On its binding face, the target offers a greasy patch made by helices and the loop beside them, ringed by charged and polar side chains. The target is the D-alanyl carrier protein from Bacillota, a small protein that carries activated D-alanine for use in the bacterial cell envelope. The binder is a nanobody, a single antibody domain that reaches its target mainly through three loops: CDR1, CDR2 and CDR3. Every structure here, and every change in binding, was computed; none has been checked by experiment.

Target sequence: MREKILDILCQVCGSEEIRENPDVELYETGLLDSFGTVQLLVAIEEELHMAIPISEIDREMWATPHKIIKFIEERR
Starting nanobody: QVQLVETGGGLVQAGGSLRLSCAASGNDESVGIKGWYRQAPGKQRELVAAIDSDDGIRYADSVQGRFTISRDNAKNAVYLQMNSLTPEDTAVYFCNAFDDDGEEGRIVEVYWGQGTQVTVSS

Predicted starting complex, target first:
Amino acid sequence: MREKILDILCQVCGSEEIRENPDVELYETGLLDSFGTVQLLVAIEEELHMAIPISEIDREMWATPHKIIKFIEERR
Amino acid sequence: QVQLVETGGGLVQAGGSLRLSCAASGNDESVGIKGWYRQAPGKQRELVAAIDSDDGIRYADSVQGRFTISRDNAKNAVYLQMNSLTPEDTAVYFCNAFDDDGEEGRIVEVYWGQGTQVTVSS
């Protein structure tokens, strides 16, 4: 689960540095933006079979790779 | 209610070109067309090209150098010029739109068109 989420994040953000820094601020550094957020939701639905309503997403809850992983794991 | 209409798909020989267009109708305030995805039979939907409000452009590796995305703000339309097409580009192409108000905004709704078929014959 965790490695799949990291794979998706690296692909969407275009950076492998995410694996080495799971506390990086995704939105504030520009690694993730609104386009990336939508792309991420599409990939999560397709690869993890989990549909997350866009209305449940905000920048604070998805601010870092660590938070995204926690968010997804709690949606089990 | 925003509606997205894709046009420009069709059948083309390998090595050929197509130009896709996406136009939005209905409520046209903050909802912007953001890019193109595609889905081939039996495969996952994948990003093809995206264009942000600052004209930042992103392409999938498989189309880099062959496809060009552009936007016409006056017409509220986004285009995808597809050159050097191969049979692997065969898919239904979808445009995508959402309400993005910048940094502090939350995306409320994501919109998809019905798709336009692109078929590339060898």

Residues are numbered sequentially along each chain as shown. In the starting model, target F35 is the centerpiece, touched by binder K34 in CDR1, A50 and D52 in CDR2, and F98 in CDR3. Binder R58 forms a salt bridge with target D33. In CDR3, D100 hydrogen-bonds to target S34, I107 packs against S34 and I54, and V110 rests on V38 and I54. Framework residues line the edge, with Y37 and W112 on target V42, L47 on Q39, and Q44 on E46 and E47. Each variant below is compared with the parent, the best design up to that point.

The first variant carries two CDR2 substitutions, A50Y and D52V. It is predicted to weaken binding. In the parent, both residues lie against target F35. The model finds no reliable pose for the variant, so its new contacts are unknown. A likely reason is size: tyrosine is far bulkier than the alanine it replaces. The parent stays as it was.

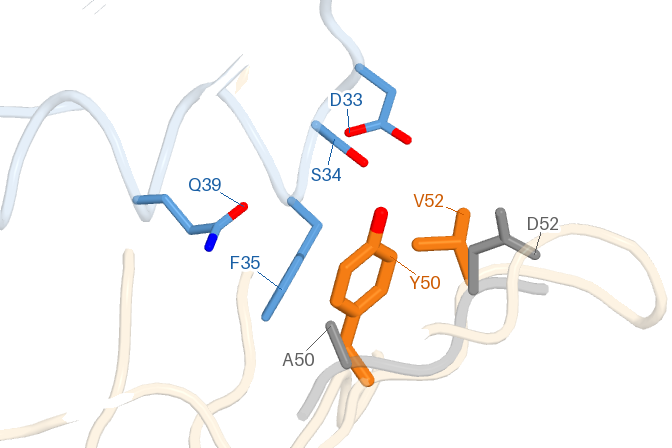
A50Y and D52V near target residues D33, S34, F35 and Q39, with old side chains in gray, new ones in orange and target residues in blue. These views use one predicted model apiece and draw its polar contacts as dashes; the description keeps to bonds found in a majority of the models.

Next come D52G and R58Y, also in CDR2. Binding is again predicted to weaken. D52 touches target F35, while R58 pairs its positive charge with the negative charge of target D33. Tyrosine has no charge to offer D33, which probably hurts, although the variant's pose is uncertain and D52G may contribute. Neither substitution is kept.

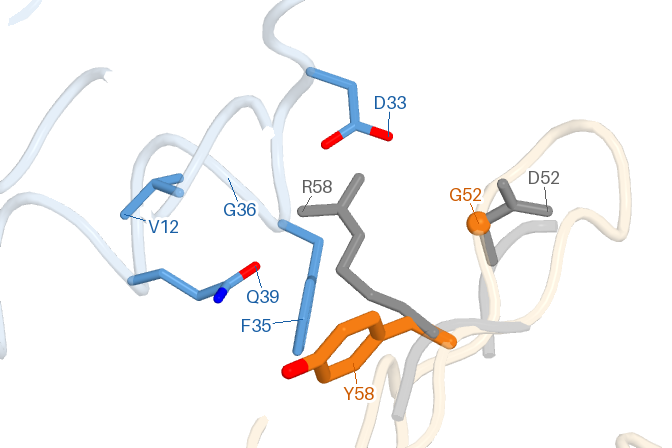
D52G and R58Y, drawn with target residues V12, D33, F35, G36 and Q39.

E104R and V108L are both in CDR3. Together they are predicted to leave binding about the same. E104 has no steady contact with the target, and V108 only grazes target I54, so there is perhaps little here to lose. The variant's own contacts can't be read with confidence, and the parent is unchanged.

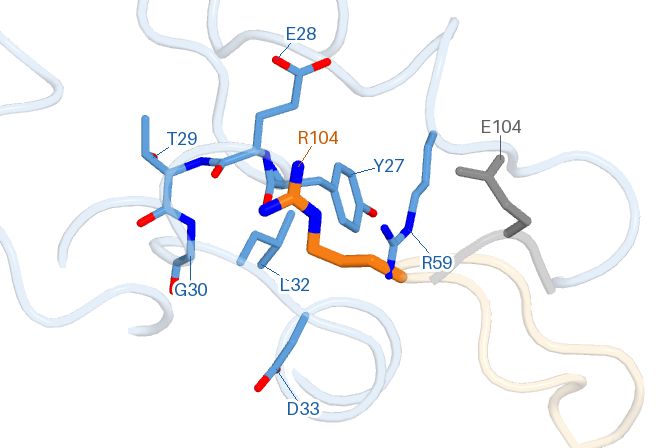
E104R laid onto the earlier design's pose, with target residues Y27, E28, T29, G30, L32, D33 and R59.

K34S in CDR1 is paired with E109P in CDR3. The pair is predicted to weaken binding. K34 lies along target F35, and E109 makes slight contact with target I54. Serine is much shorter than lysine and probably covers less of F35, but proline may also disturb the loop, and no trustworthy pose separates the two effects. The parent holds.

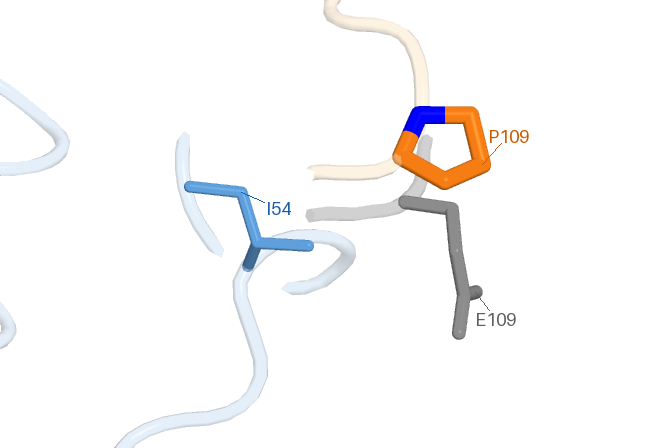
E109P laid onto the earlier design's pose, beside target residue I54.

Now CDR3 takes D100E and I107T. The prediction is weaker binding. D100 hydrogen-bonds to target S34 in the parent, and I107 sits against S34 and I54. Threonine is smaller and more polar than isoleucine, so it probably suits this greasy spot less well. The new contacts are not resolved, and the parent carries on unaltered.

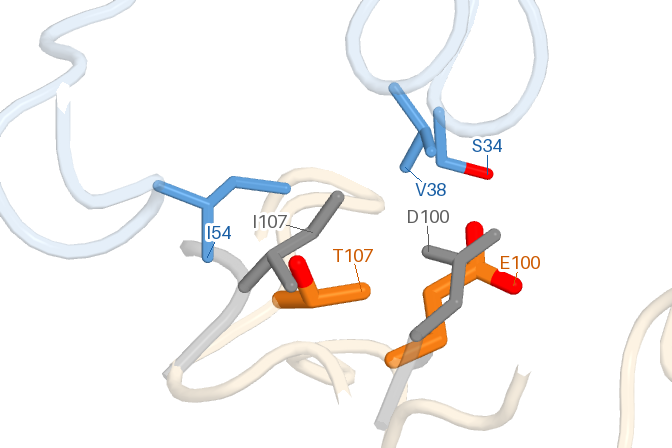
D100E and I107T near target residues S34, V38 and I54.

D100E returns, this time with I107F. This variant is predicted to strengthen binding. F107 reaches target Y27, T37, I54, I57, D58 and R59, where I107 touched only S34 and I54. E100 makes a hydrogen bond to target S34 through its backbone and also packs on F35, while binder G105 gains a backbone-to-backbone hydrogen bond with target R59. Since D100E is common to this variant and the previous one, the contrast between them favors phenylalanine over threonine at 107, probably because its large aromatic ring covers more greasy surface. What D100E does alone stays open. Both substitutions join the parent.

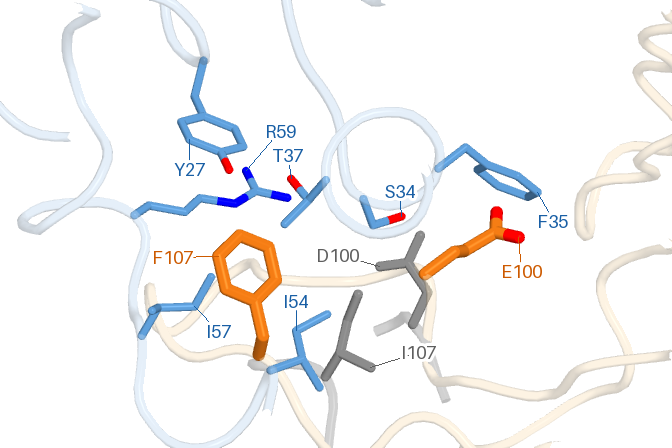
D100E and I107F with target residues Y27, S34, F35, T37, I54, I57 and R59.

D99Y and G102M sit a few residues apart in CDR3. Binding is predicted to weaken strongly. In the parent, D99 just brushes target S34 and G102 has no steady contact, so the lost contacts don't explain so large a drop. Two bulky side chains may crowd the loop, but the pose is too uncertain to show it. The parent remains.

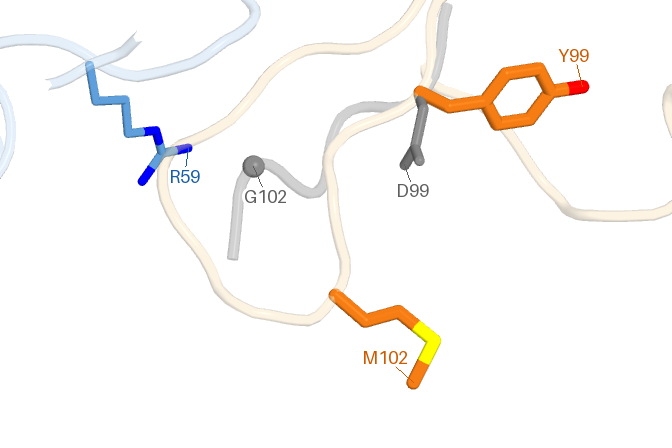
D99Y and G102M laid onto the earlier design's pose, with target residue R59.

The next variant has three substitutions: G56N and I57K in CDR2, and V108L in CDR3. It is predicted to strengthen binding. Binder positions 56 and 57 have no steady target contact before or after, and L108 grazes target I54 just as V108 did. The one recorded gain is F107 packing on target S34. These contacts hardly explain the improvement, and no single substitution can claim it. All three are carried forward.

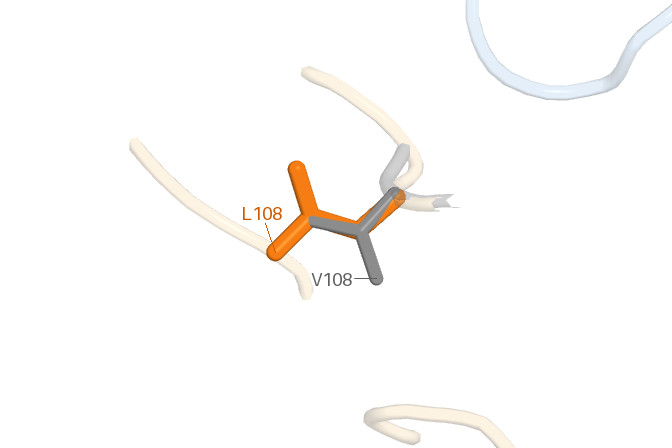
V108L in CDR3, where no target residue is close enough to be drawn.

D52N in CDR2 is tried with D99L in CDR3. The predicted effect is a strong loss of binding. D52 packs on target F35, while D99 only skims S34. Asparagine is close to aspartate in size but lacks its charge, so the loss of that charge may matter. With no dependable pose and two changes at once, that is only a suggestion. The parent keeps both aspartates.

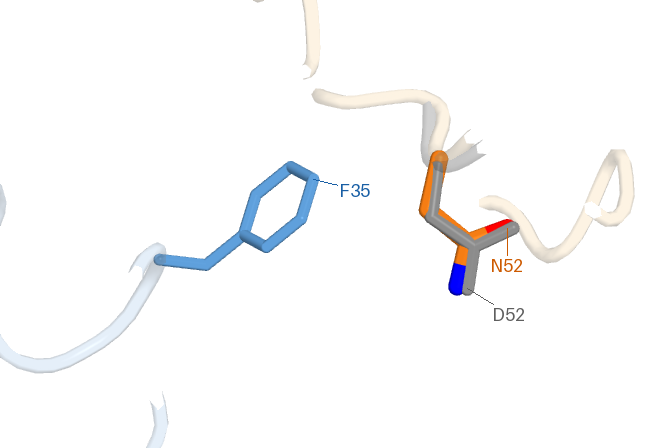
D52N laid onto the earlier design's pose, beside target residue F35.

E109A and V110L are neighbors in CDR3. Together they are predicted to strengthen binding. A109 keeps the light touch on target I54 that E109 had. L110 packs on both V38 and I54, where V110 in the parent reached only I54. Leucine's extra bulk probably fills this greasy spot better, though removing the charge at 109 could also help. Both enter the parent.

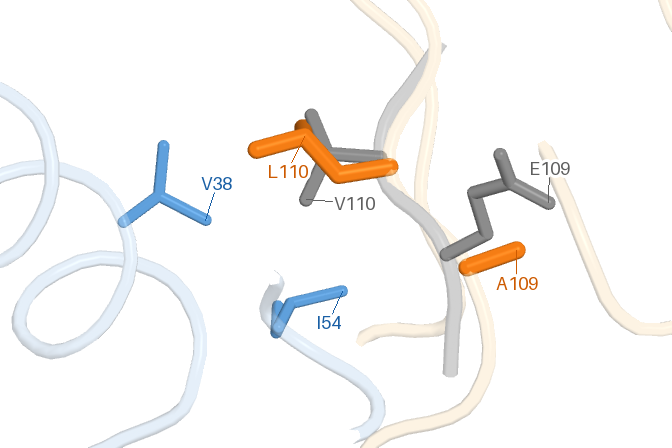
E109A and V110L with target residues V38 and I54.

L108Y and A109T follow in the same stretch of CDR3. Binding is predicted to weaken strongly. Y108 still grazes target I54 and S55, and T109 still grazes I54, so the edited residues' own contacts explain little. The damage appears elsewhere: E100 loses its backbone hydrogen bond to target S34 and its packing on F35. The larger side chains may have shifted the loop. L108 and A109 stay.

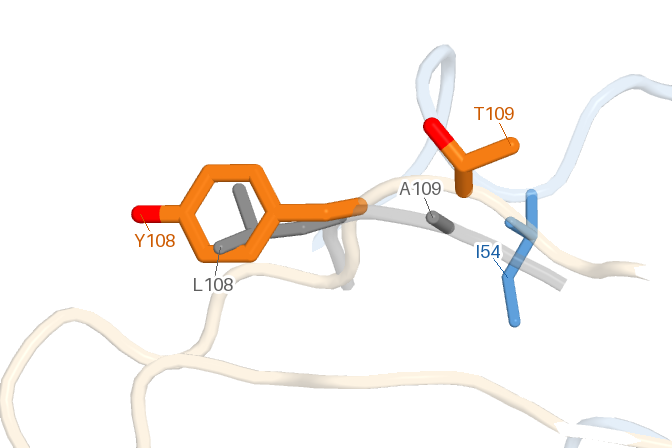
L108Y and A109T near target residue I54.

Three substitutions come next: K34Y in CDR1, R58D in CDR2 and F107I in CDR3. The variant is predicted to bind much more weakly. Y34 has no steady target contact, D58 loses the salt bridge with target D33, and I107 keeps only T37 and I54 from F107's wide footprint. E100 and G105 also lose their hydrogen bonds to the target. Placing a negative charge opposite D33 is probably unfavorable, but the three effects can't be separated. The parent is retained.

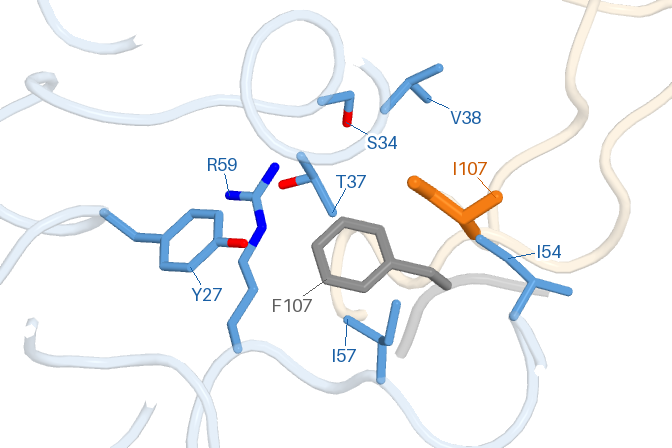
F107I with target residues Y27, S34, T37, V38, I54, I57 and R59.

F98L and G105L are both in CDR3. They are predicted to weaken binding. F98 packs on target S34, F35 and V38; L98 only brushes S34, V38 and I54. L105 keeps the backbone hydrogen bond with target R59 and adds packing on it, while E100 gains a salt bridge with R59 but loses its packing on F35. Leucine's smaller, non-aromatic side chain at 98 is a plausible cause, with G105L's share unknown. Neither is adopted.

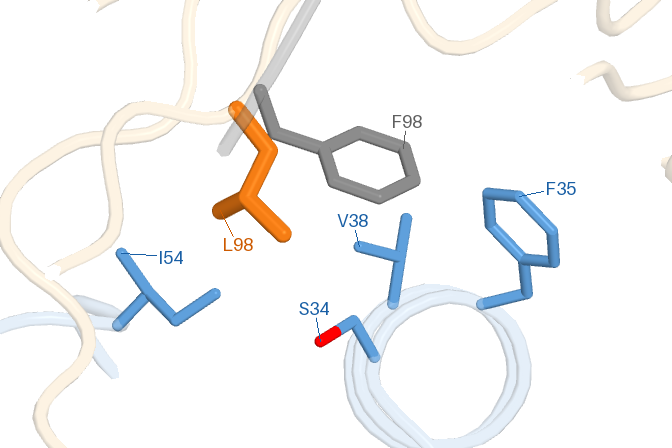
F98L with target residues S34, F35, V38 and I54.

V31I in CDR1 is combined with S53R in CDR2. The pair is predicted to strengthen binding. Neither position has a steady target contact before or after. Instead, unedited I33 now packs on target S34, F35 and V38, while K34 loses F35, R45 loses V42 and F98 loses S34. The benefit may be indirect, through a shifted CDR1, but the contacts don't settle it. Both substitutions join the parent.

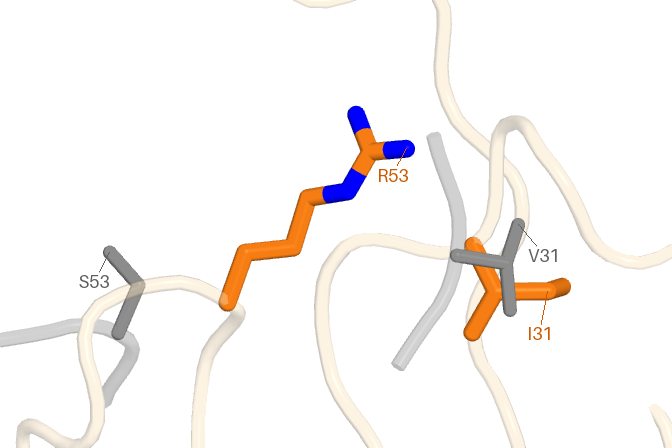
V31I and S53R, where no target residue is close enough to be drawn.

G105L is tried again in CDR3, now with L110F. Binding is predicted to weaken strongly. F110 touches target L41, V42, E45 and I54, against I54 alone for L110, and L105 keeps its backbone hydrogen bond to R59 while packing on it. More contact does not mean a better prediction here. The bulkier ring at 110 may fit poorly, but G105L could be responsible too. The parent keeps G105 and L110.

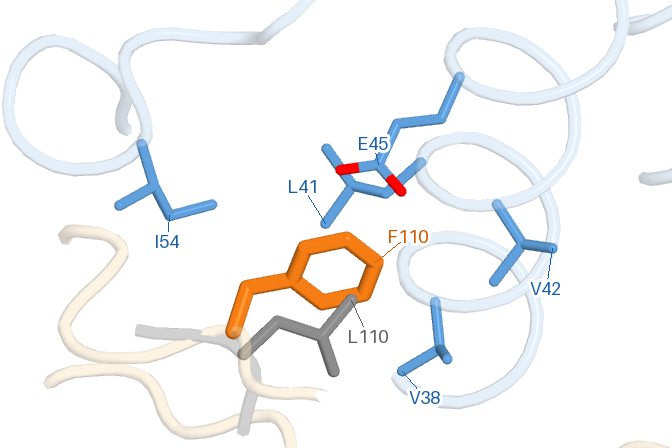
L110F with target residues V38, L41, V42, E45 and I54.

G102L in CDR3 is tested alone. It is predicted to strengthen binding, and with no partner, the gain belongs to this substitution. G102 has no steady target contact, whereas L102 lightly touches target S34 and R59. Leucine's greasy side chain probably adds a little cover that glycine cannot. L102 becomes part of the parent.

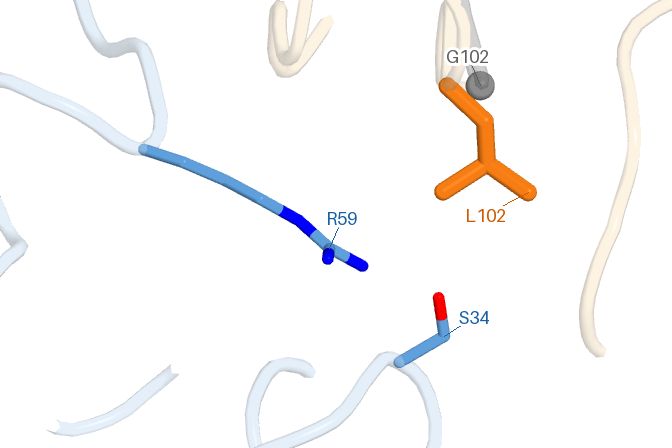
G102L with target residues S34 and R59.

I33V in CDR1 is joined by D99L and E103A in CDR3. Binding is predicted to stay about the same. V33 packs on target S34, F35 and V38, just as I33 did, and positions 99 and 103 have no steady contact in either design. Valine is probably greasy enough to do isoleucine's job. The parent is left alone.

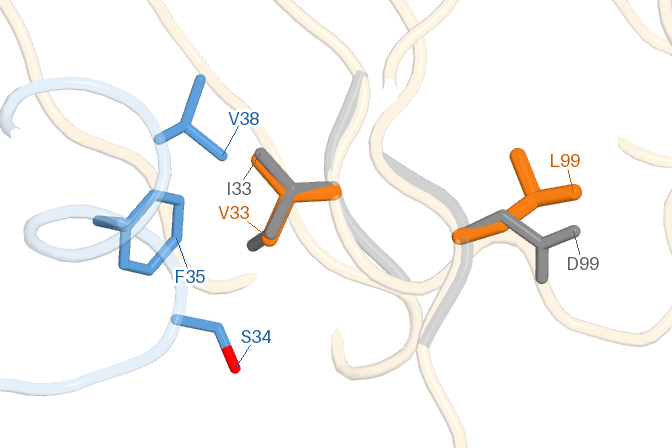
I33V and D99L with target residues S34, F35 and V38.

S30R and I33V, both in CDR1, form the next variant. The predicted change in binding is again negligible. R30 finds no steady target contact, and S30 had none. V33 keeps target S34 and F35 but loses V38, which L110 now touches instead, so the small losses and gains may balance. The parent does not change.

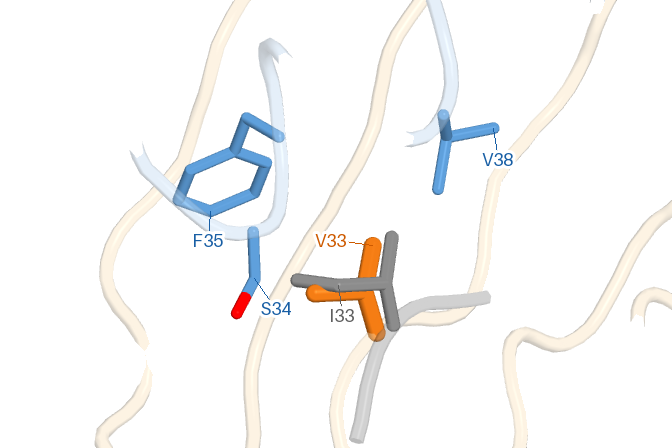
I33V with target residues S34, F35 and V38.

I33T in CDR1 is paired with F107Y in CDR3. This variant is predicted to weaken binding strongly. T33 keeps only target F35 from I33's three contacts. Y107 gains hydrogen bonding to target Y27 and packing on R59, but loses W62 and a backbone-to-backbone hydrogen bond with target I57. Added polarity at two greasy positions is a likely cost, though the mixed contacts don't account for its size. I33 and F107 stay.

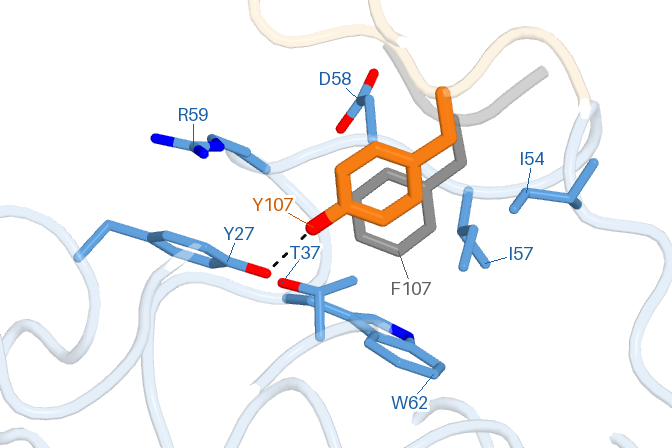
F107Y with target residues Y27, T37, I54, I57, D58, R59 and W62.

The best design is therefore the parent with G102L in place. It carries V31I, S53R, G56N, I57K, D100E, G102L, I107F, V108L, E109A and V110L, and is predicted to bind far more strongly than the starting nanobody.

Final nanobody: QVQLVETGGGLVQAGGSLRLSCAASGNDESIGIKGWYRQAPGKQRELVAAIDRDDNKRYADSVQGRFTISRDNAKNAVYLQMNSLTPEDTAVYFCNAFDEDLEEGRFLALYWGQGTQVTVSS

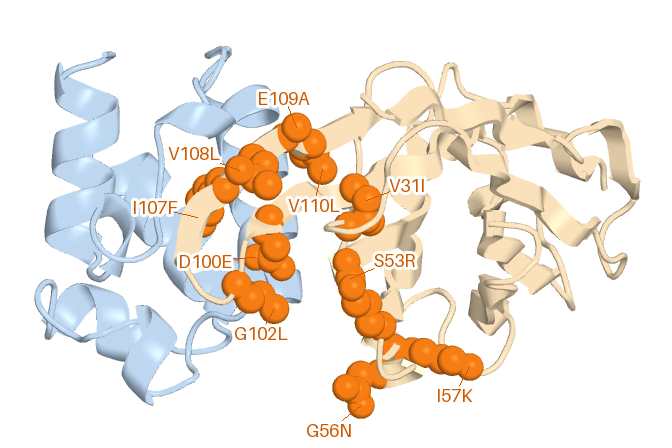
The whole final complex, with the target in pale blue, the binder in pale orange, and the side chains that differ from the start as orange spheres.

What does this target want from a binder? The predictions favor a broad, greasy CDR3 grip. Binder position 107 calls for phenylalanine, which packs on target T37, I54, I57, D58 and W62. Threonine does worse in the closest comparison, and isoleucine and tyrosine appear only in losing combinations. Phenylalanine also looks best at 98, against target T37, V38 and L41, though leucine was tried there only alongside G105L. At 102, leucine has the clearest support, having been tested alone.

Around target F35, the predictions favor a small residue at 50, aspartate at 52, and isoleucine or valine at 33. Arginine at 58 suits the negative charge of target D33; tyrosine and aspartate there both came with losses, always in company. E100 adds a hydrogen bond to target S34 and a salt bridge with R59, although its separate value was never isolated.

The things to avoid are polar side chains in greasy spots, lost charge pairing with D33, and extra bulk in CDR3 added just because it makes more contacts. Leucine at 108 and 110 and alanine at 109 sit in the best design, while the variants with tyrosine at 108 and threonine at 109, or phenylalanine at 110, fared much worse. Glycine at 105 is also the safer choice, since both variants with leucine there lost ground, though never on its account alone.